Fitting a Helical Minibinder to a NUDIX Domain

An exposed protein surface that mixes aromatic rings with backbone polar groups poses a chemical problem: a binder must cover the rings while replacing the hydrogen bonds to water that it displaces. Such a site was presented by CD-NTase-associated protein 16, a NUDIX domain-containing protein from Streptomycetaceae. All structures and binding effects described here were computed, and none was tested experimentally.

Target sequence, possibly a single domain: MALTVPTGIAISSSRTHARLYWYSLRYRNQTIRISAAYLFRIKLDDKYLLVRGSRFPHYQPAGGVFKFSSEGQHFLASIDAQDDDLIAIDDASRSDLRIRIPGRNLLKFYAWFDGRRGREDSPWREFHEELVLTSVIPGNVFPYIFHDYHGRIVDPIRYSAHASSLEIIISDIYELLPNGEQEEALRETFSSIREDFGWFTRNAIERRGVLPGVTASTPIAEHAQKIL

Starting binder, 87 residues: MKSRKERREERKYRKEFKKNYKKAKEIAEEMKKSSNPQARRIGKQAEQHLENLEDVEGENAELGAKQSKKFLKQVESYSKEFKEEEQ

Modelled complex:
Amino acid sequence: MALTVPTGIAISSSRTHARLYWYSLRYRNQTIRISAAYLFRIKLDDKYLLVRGSRFPHYQPAGGVFKFSSEGQHFLASIDAQDDDLIAIDDASRSDLRIRIPGRNLLKFYAWFDGRRGREDSPWREFHEELVLTSVIPGNVFPYIFHDYHGRIVDPIRYSAHASSLEIIISDIYELLPNGEQEEALRETFSSIREDFGWFTRNAIERRGVLPGVTASTPIAEHAQKIL
Amino acid sequence: MKSRKERREERKYRKEFKKNYKKAKEIAEEMKKSSNPQARRIGKQAEQHLENLEDVEGENAELGAKQSKKFLKQVESYSKEFKEEEQ
């Protein structure tokens, strides 16, 4: 039975809805911080491409937070959504799906998010910004990408001391489907000496960069395990 | 600025781009109507990327023509694969 159905997608869809329903009752009057993100699964020759920005020492999958449109802003206002207090508000970050809502509105938010209206429904922007504009891969080879929707992971609700709030993180996982030229360009980066990206094995990601017999570790973010 | 020869070659590339673009768009629309959910998703992606190809062609006619040809081949390959799965 479970062998014929992708476990994450099918089970997460039904169990996730039930969990969110219970959260909406249990935490109905509490503020829940929601971060709705996407991550790229870029796998080649049993290795996964991870990137490292200047702000944090950890390698992580390319990706970002979905942005909502003016239409989405109207809906989010109707369910009492507020911008996240932890992120400085400016024009670039004001439309990020990092929001705070009352727990009673959680299912309304999730249904809207699933509907893919009023927000980004493509991971292209962050792919382009993090891999093309940074010249990790050549822009003349990647004017477009194809991808497969690998699945969605909705983390169990938890209290985040950092956010001083209950928090739910939603992660949509997109697998890159490169053409032959794109695949060749990716493979050429295996020997790169750049430190702002790297190719890591499943074992390295599962161990968060602490490899047997190596005295120095390469920090890998725990959430990188989501693309495995 | 541009020579007469360069303008002639540019027009050739822009014509090739328009031909490839039209074909790719037609195939994308067909895939968006498929009973196969993956075909629908690929068709939507192809449609969304047509704008990127237009930007490339606007900046560089030769690159636009080359990339539109590769794009069309990839879209055709997906379309063929999905049709074979329906048999």

The binder's second and third helices faced a target loop bearing P143, Y144 and I145, a strand running from F146 to D148, and a segment from L177 to Q182. Each step altered the template, meaning the best design so far, and was compared with it.

The first step introduced Q45S and L63Y, and the model suggested lower affinity. Binder Q45, in helix 2, had lain against target F146 and H147 and hydrogen-bonded to the H147 backbone, while L63, in helix 3, had touched target N140. The variant could not be placed reliably. Serine may have been too short to replace glutamine, although the tyrosine could also have been responsible.

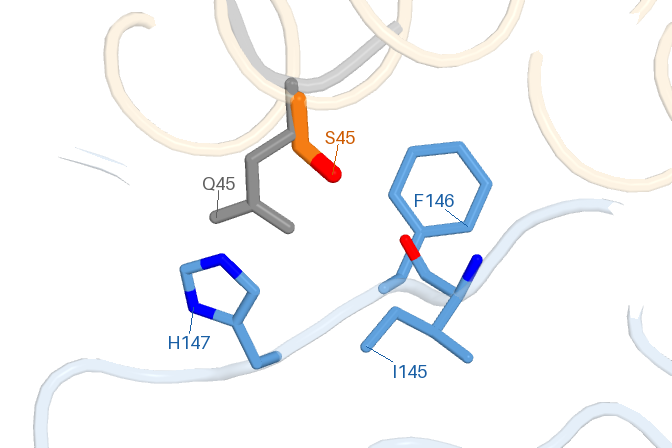
Q45S superposed on the template's pose near target I145, F146 and H147, with the old side chain gray, the new one orange and target residues blue. Only one of the repeated predictions is pictured each time, with dashes for its possible hydrogen bonds; the text goes by what most predictions agree on, which may be fewer bonds.

Taken on its own, H49K appeared to favor binding strongly in the model. The helix 2 histidine had contacted target W124, Y144 and I145. Lysine kept its hydrogen bond to the I145 backbone but lay along Y144 and F146, as a flexible chain with a polar tip can. The whole binder shifted: its Q38 and I42 reached target L177, while its K44, N52 and Q67 lost polar links to the target. The gain may therefore have reflected the new seating as much as the lysine itself. This variant became the template.

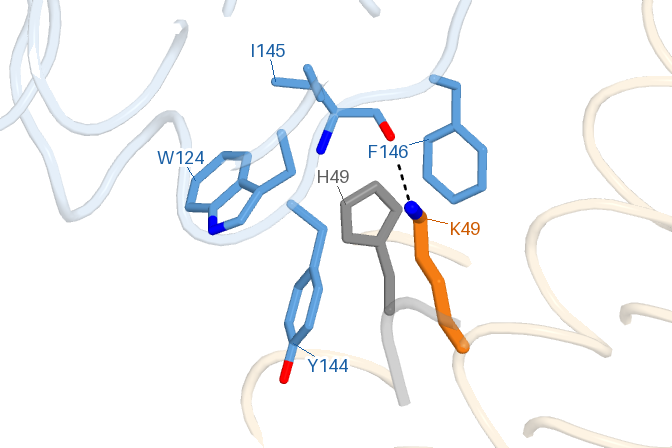
H49K with target W124, Y144, I145 and F146.

For F71W, Y78F and E81Q, all in helix 3, the prediction was strongly unfavorable. In the template, binder F71 met target Y144, and E81 touched N179 and hydrogen-bonded to the G180 backbone. Binder Y78 rested against F146, P178 and N179, with hydrogen bonds to Q182 and the backbone of L177 and N179. Phenylalanine lacks the hydroxyl that probably supported this network, but no dependable complex emerged to separate the three effects.

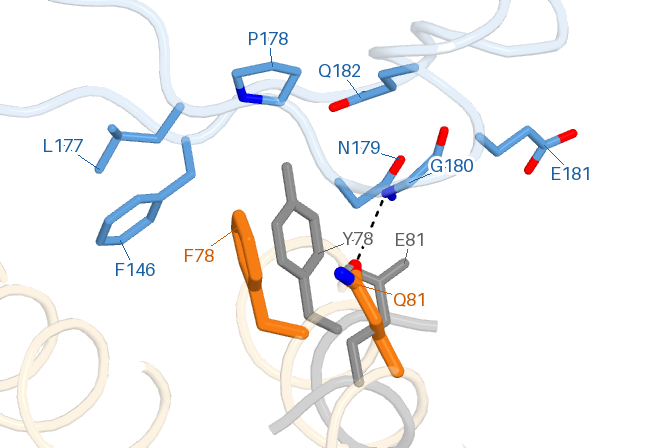
Y78F and E81Q with target F146 and L177 through Q182.

The model suggested that K49R with E81T left affinity far lower, and it gave no trustworthy arrangement. Arginine preserved the charge at position 49 but brought a broader tip to the target's I145 backbone. Threonine was uncharged and probably too short to reach G180 as glutamate had.

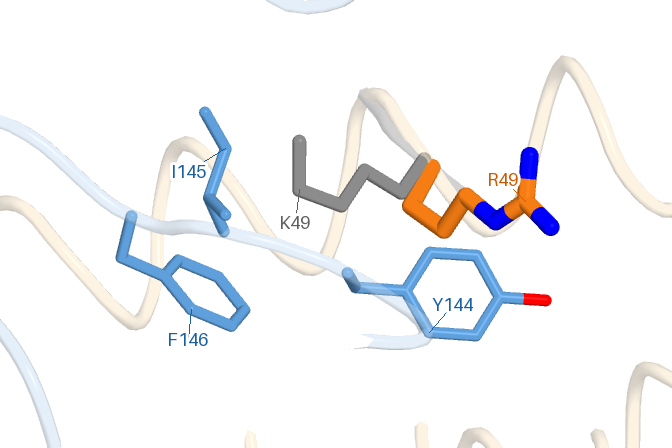
K49R superposed on the template's pose near target Y144, I145 and F146.

Together, Q38M, R41E and Q45K appeared to disfavor binding severely, leaving the modeled placement uncertain. Binder Q38 had touched target L177, R41 had formed a salt bridge with D148, and Q45 had bonded to the H147 backbone. Reversing the charge at position 41 plausibly set one carboxylate against another, though that substitution was not isolated.

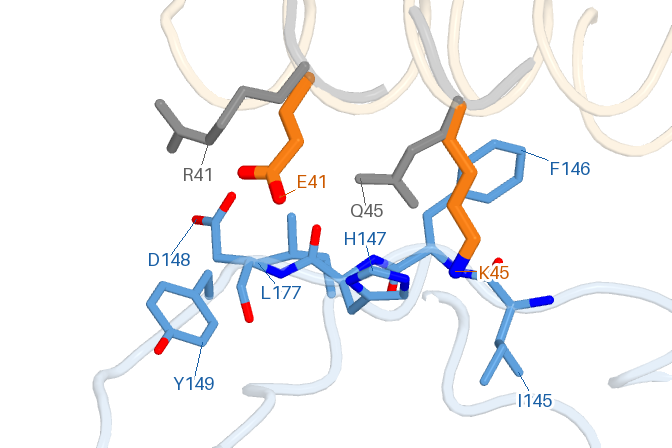
Q45K and R41E superposed on the template's pose near target F146, H147, D148 and L177.

The computed verdict on K49E, L53K and Y78F was also strongly unfavorable. Binder E49 retained contact with target Y144 but lost F146 and the I145 hydrogen bond, as might be expected of a carboxylate that cannot donate one. The loop residue L53 had only grazed Y144, and lysine made no lasting contact. F78 still met F146 but had none of the tyrosine's hydrogen bonds.

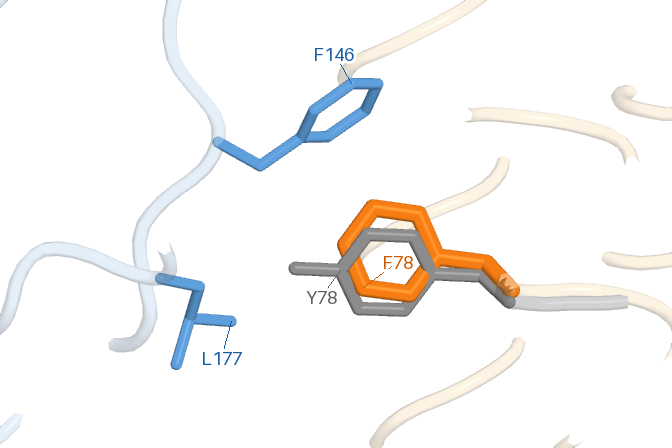
Y78F near target F146 and L177, with the old binder superposed on the new pose.

Modeled affinity fell sharply with K70Q and Y78M. Binder K70, in helix 3, had merely brushed target Y144, so the replacement of the well-connected Y78 was the likelier cause. Methionine offered neither a ring nor a hydroxyl, but the geometry was too uncertain to confirm this explanation.

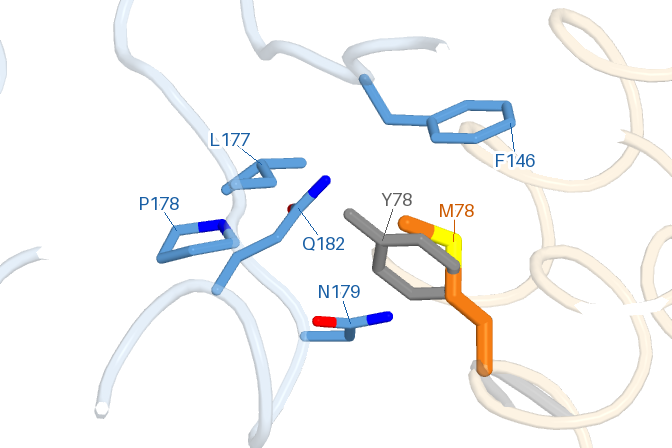
Y78M superposed on the template's pose near target F146, L177, P178, N179 and Q182.

As a pair, R41V and Q45I appeared to disfavor binding greatly, and the model found no convincing fit. These branched hydrocarbon side chains could supply neither the salt bridge to target D148 nor the hydrogen bond to the H147 backbone. The strand seemed to need polar partners.

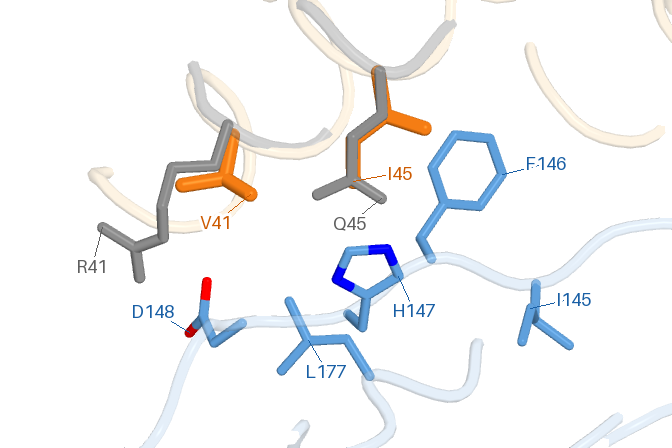
Q45I and R41V superposed on the template's pose near target F146, H147 and D148.

For F71Y, S77F and E81L, the forecast was much weaker binding. The first added a hydroxyl beside target Y144, while the others removed the groups by which binder S77 and E81 bonded to N179 and the G180 backbone. Covering those polar groups with hydrocarbon may have been costly, although no reliable structure showed it.

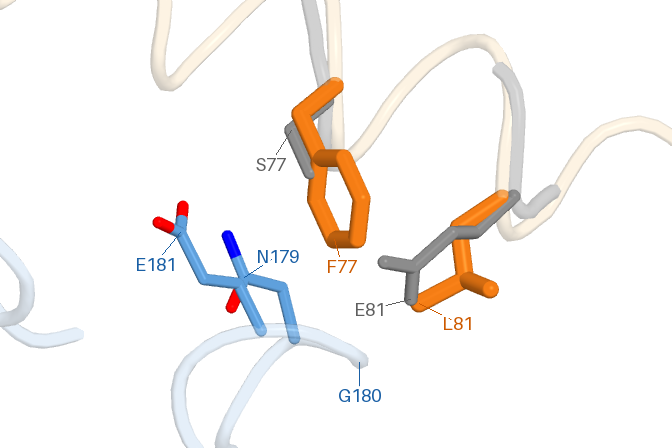
S77F and E81L superposed on the template's pose near target N179, G180 and E181.

The model suggested that R41K with E81D left affinity far lower, although both preserved charge. Binder K41 kept the salt bridge to target D148. The shorter D81 kept the G180 hydrogen bond but no longer touched N179, and binder K49 lost contact with Y144. These modest changes did not readily explain so large a decline.

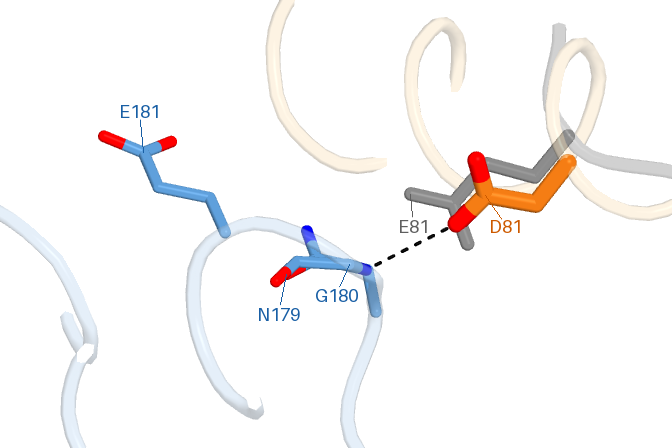
E81D with target N179, G180 and E181.

In combination, R41K, Y78W and E81H were predicted to disfavor binding heavily, and the binder's position was left unresolved. Lysine had already proved able to reach target D148 in a model. Tryptophan, however, put a larger ring without a hydroxyl beside P178 and N179, and histidine removed the carboxylate near G180. Any of the three could have contributed.

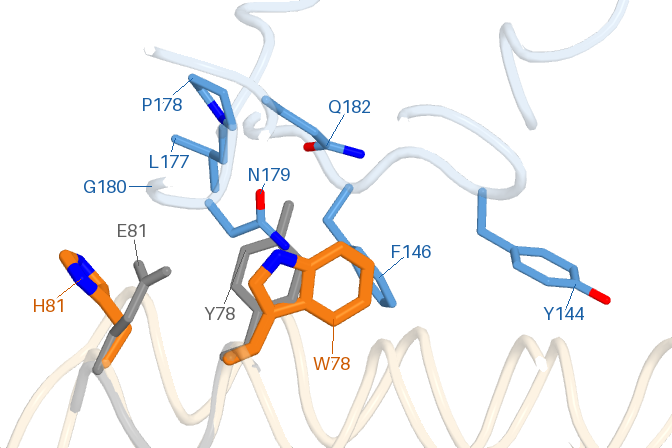
Y78W and E81H superposed on the template's pose near target F146, P178, N179, G180 and Q182.

The prediction for K70L and Q74M was favorable. Binder L70, like the lysine, only skimmed target Y144. One turn along helix 3, Q74 had touched Y144 and bonded to its backbone, whereas methionine lay against P143 and Q182. Binder K49 again lost contact with Y144. Nonpolar side chains apparently suited this patch well enough to offset a lost hydrogen bond, and both were carried into the template.

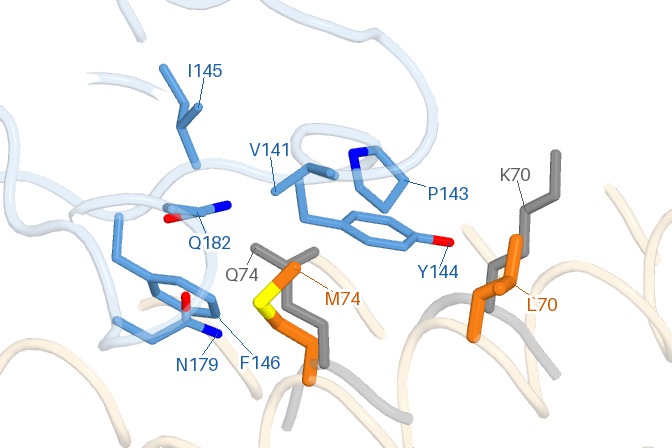
Q74M and K70L with target P143, Y144, F146 and Q182.

The model suggested lower affinity for I42V, F71A and V75A, each of which shortened a hydrophobic side chain. Binder V42 kept target F146 but lost L177, A71 scarcely reached Y144, and position 75 lost its faint contact with F146. Binder K49 and M74 also changed partners, with K49 giving up its I145 hydrogen bond. Thinner coverage of the nonpolar surface was a plausible cause.

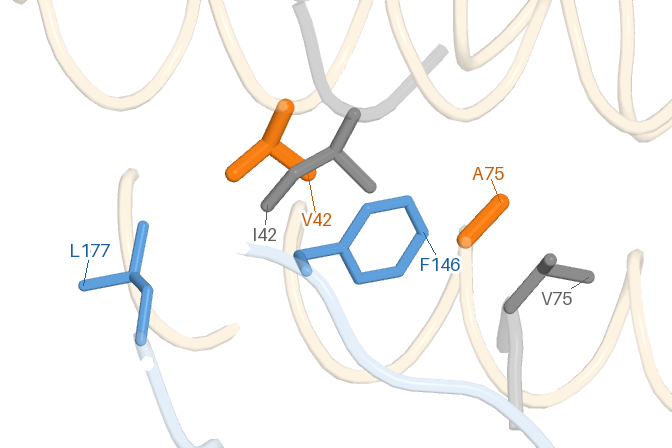
I42V and V75A with target F146 and L177.

Taken together, M74F, S77E and Y78N appeared to disfavor binding strongly in the model. Binder F74 lay against target Y144, I145 and F146, but E77 touched N179 without the serine's hydrogen bond, and N78 retained only F146. The new aromatic contacts apparently could not compensate for the lost bonds around N179.

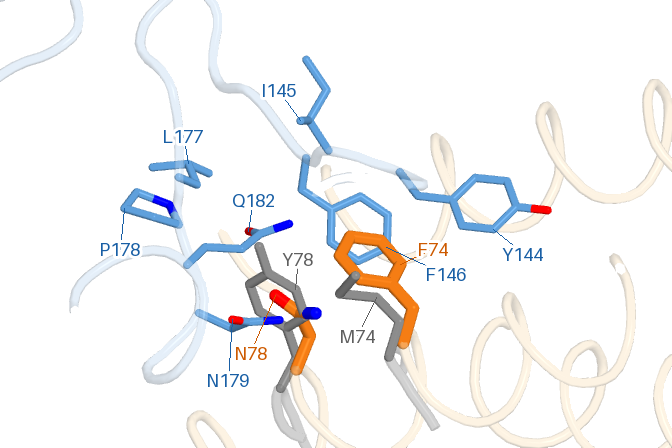
M74F and Y78N with target Y144, I145, F146, L177, N179 and Q182.

For L70I and F71M, the computed effect was about neutral, and the template was retained. Binder I70 met target P143 and Y144, while M71 took over the phenylalanine's contact with Y144. Elsewhere, binder K49 and M74 gained aromatic contacts, but M74 left Q182 and Q67 lost a backbone hydrogen bond to Y144. These positions seemed to tolerate nonpolar side chains of similar bulk.

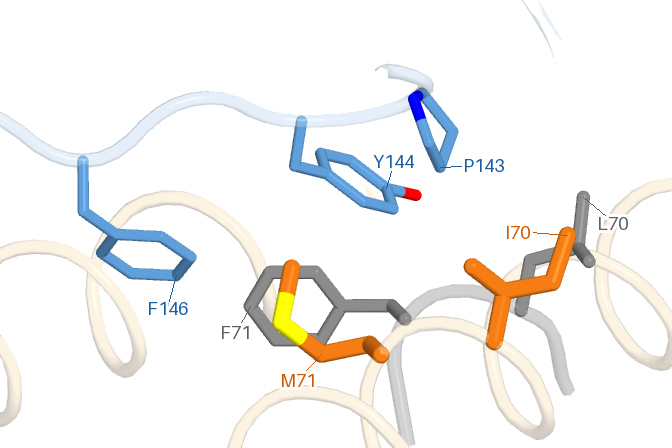
F71M and L70I with target P143, Y144 and F146.

The model suggested that S77R alone lowered affinity. Arginine formed a salt bridge with target E181, but the serine's hydrogen bond to N179 disappeared, as did the contact between binder Y78 and target L177. An ion pair that was probably exposed to water seemed a poor exchange for the close fit of a small hydroxyl.

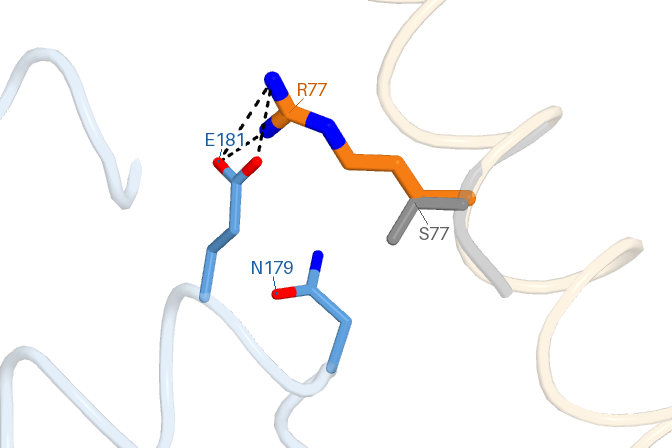
S77R with target N179 and E181.

Jointly, Q38L and Y78I were predicted to disfavor binding severely, with no credible docking. In this template, binder Q38 hydrogen-bonded to target D148 as well as touching L177. Leucine could not make that bond, and isoleucine could not reproduce the tyrosine's network around N179.

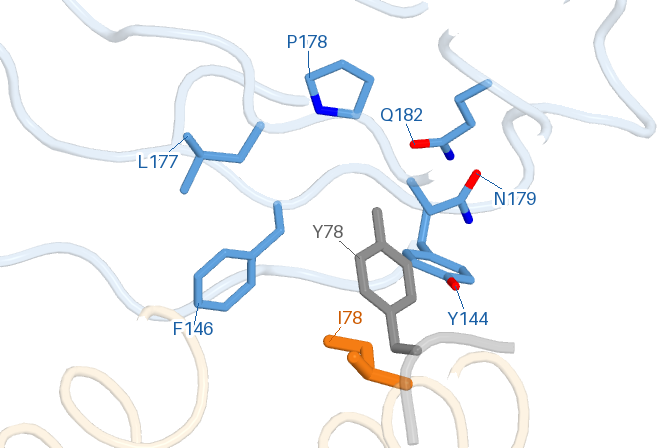
Y78I superposed on the template's pose near target F146, L177, P178, N179 and Q182.

The prediction for Q38K, K49F and E84A was favorable. Binder K38 kept target L177 but lost the D148 hydrogen bond, and position 84 had no stable contact before or after. F49 exchanged the lysine's I145 hydrogen bond and F146 contact for a contact with the Y144 ring. Binder Q45 gained a further bond to H147 and L70 settled against N140 and P143, although R41, Q67 and M74 each gave up an interaction. Aromatic packing may have helped, but no substitution could be credited alone. All three were kept.

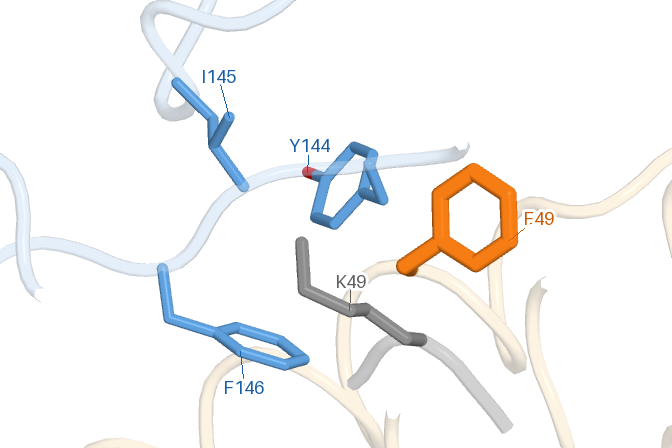
K49F with target Y144, I145 and F146.

This design was the best overall, with a confidently modeled interface and much stronger predicted binding than the start. It differed by Q38K, H49F, K70L, Q74M and E84A.

Final binder: MKSRKERREERKYRKEFKKNYKKAKEIAEEMKKSSNPKARRIGKQAEQFLENLEDVEGENAELGAKQSKLFLKMVESYSKEFKAEEQ

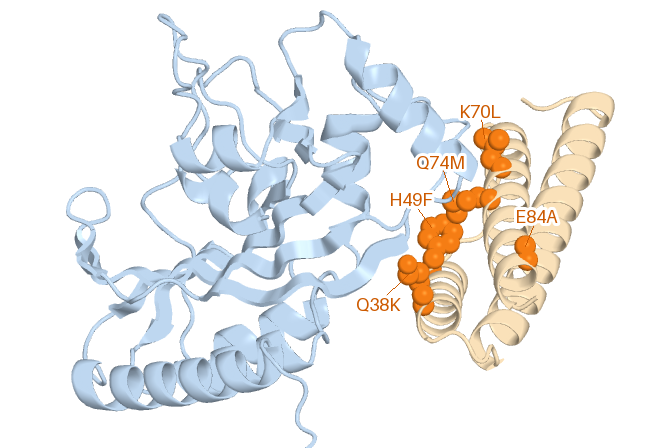
The final complex, with the target pale blue, the binder pale orange and side chains that differ from the start shown as orange spheres.

The predictions favored a nonpolar center with polar attachments on either side. Target P143, Y144 and F146 were best covered by binder I42, A46, F49, L70, F71 and M74, with isoleucine at 70 and methionine at 71 tolerated together. Position 49 was sensitive, since lysine also served well, whereas variants carrying arginine or glutamate fared badly. Along the target strand, the models favored arginine at binder position 41 for D148 and glutamine at 45 for H147, with K38 against nearby L177. Around target N179, G180 and Q182, they favored a small hydroxyl at 77, tyrosine at 78 and a full-length glutamate at 81. Every variant that replaced Y78 or E81 was predicted to bind far worse, though always with other substitutions present. The changes to avoid, on this evidence, were shrinking the hydrophobic center, placing an acid opposite D148, and trading these polar attachments for hydrocarbon or for a new salt bridge.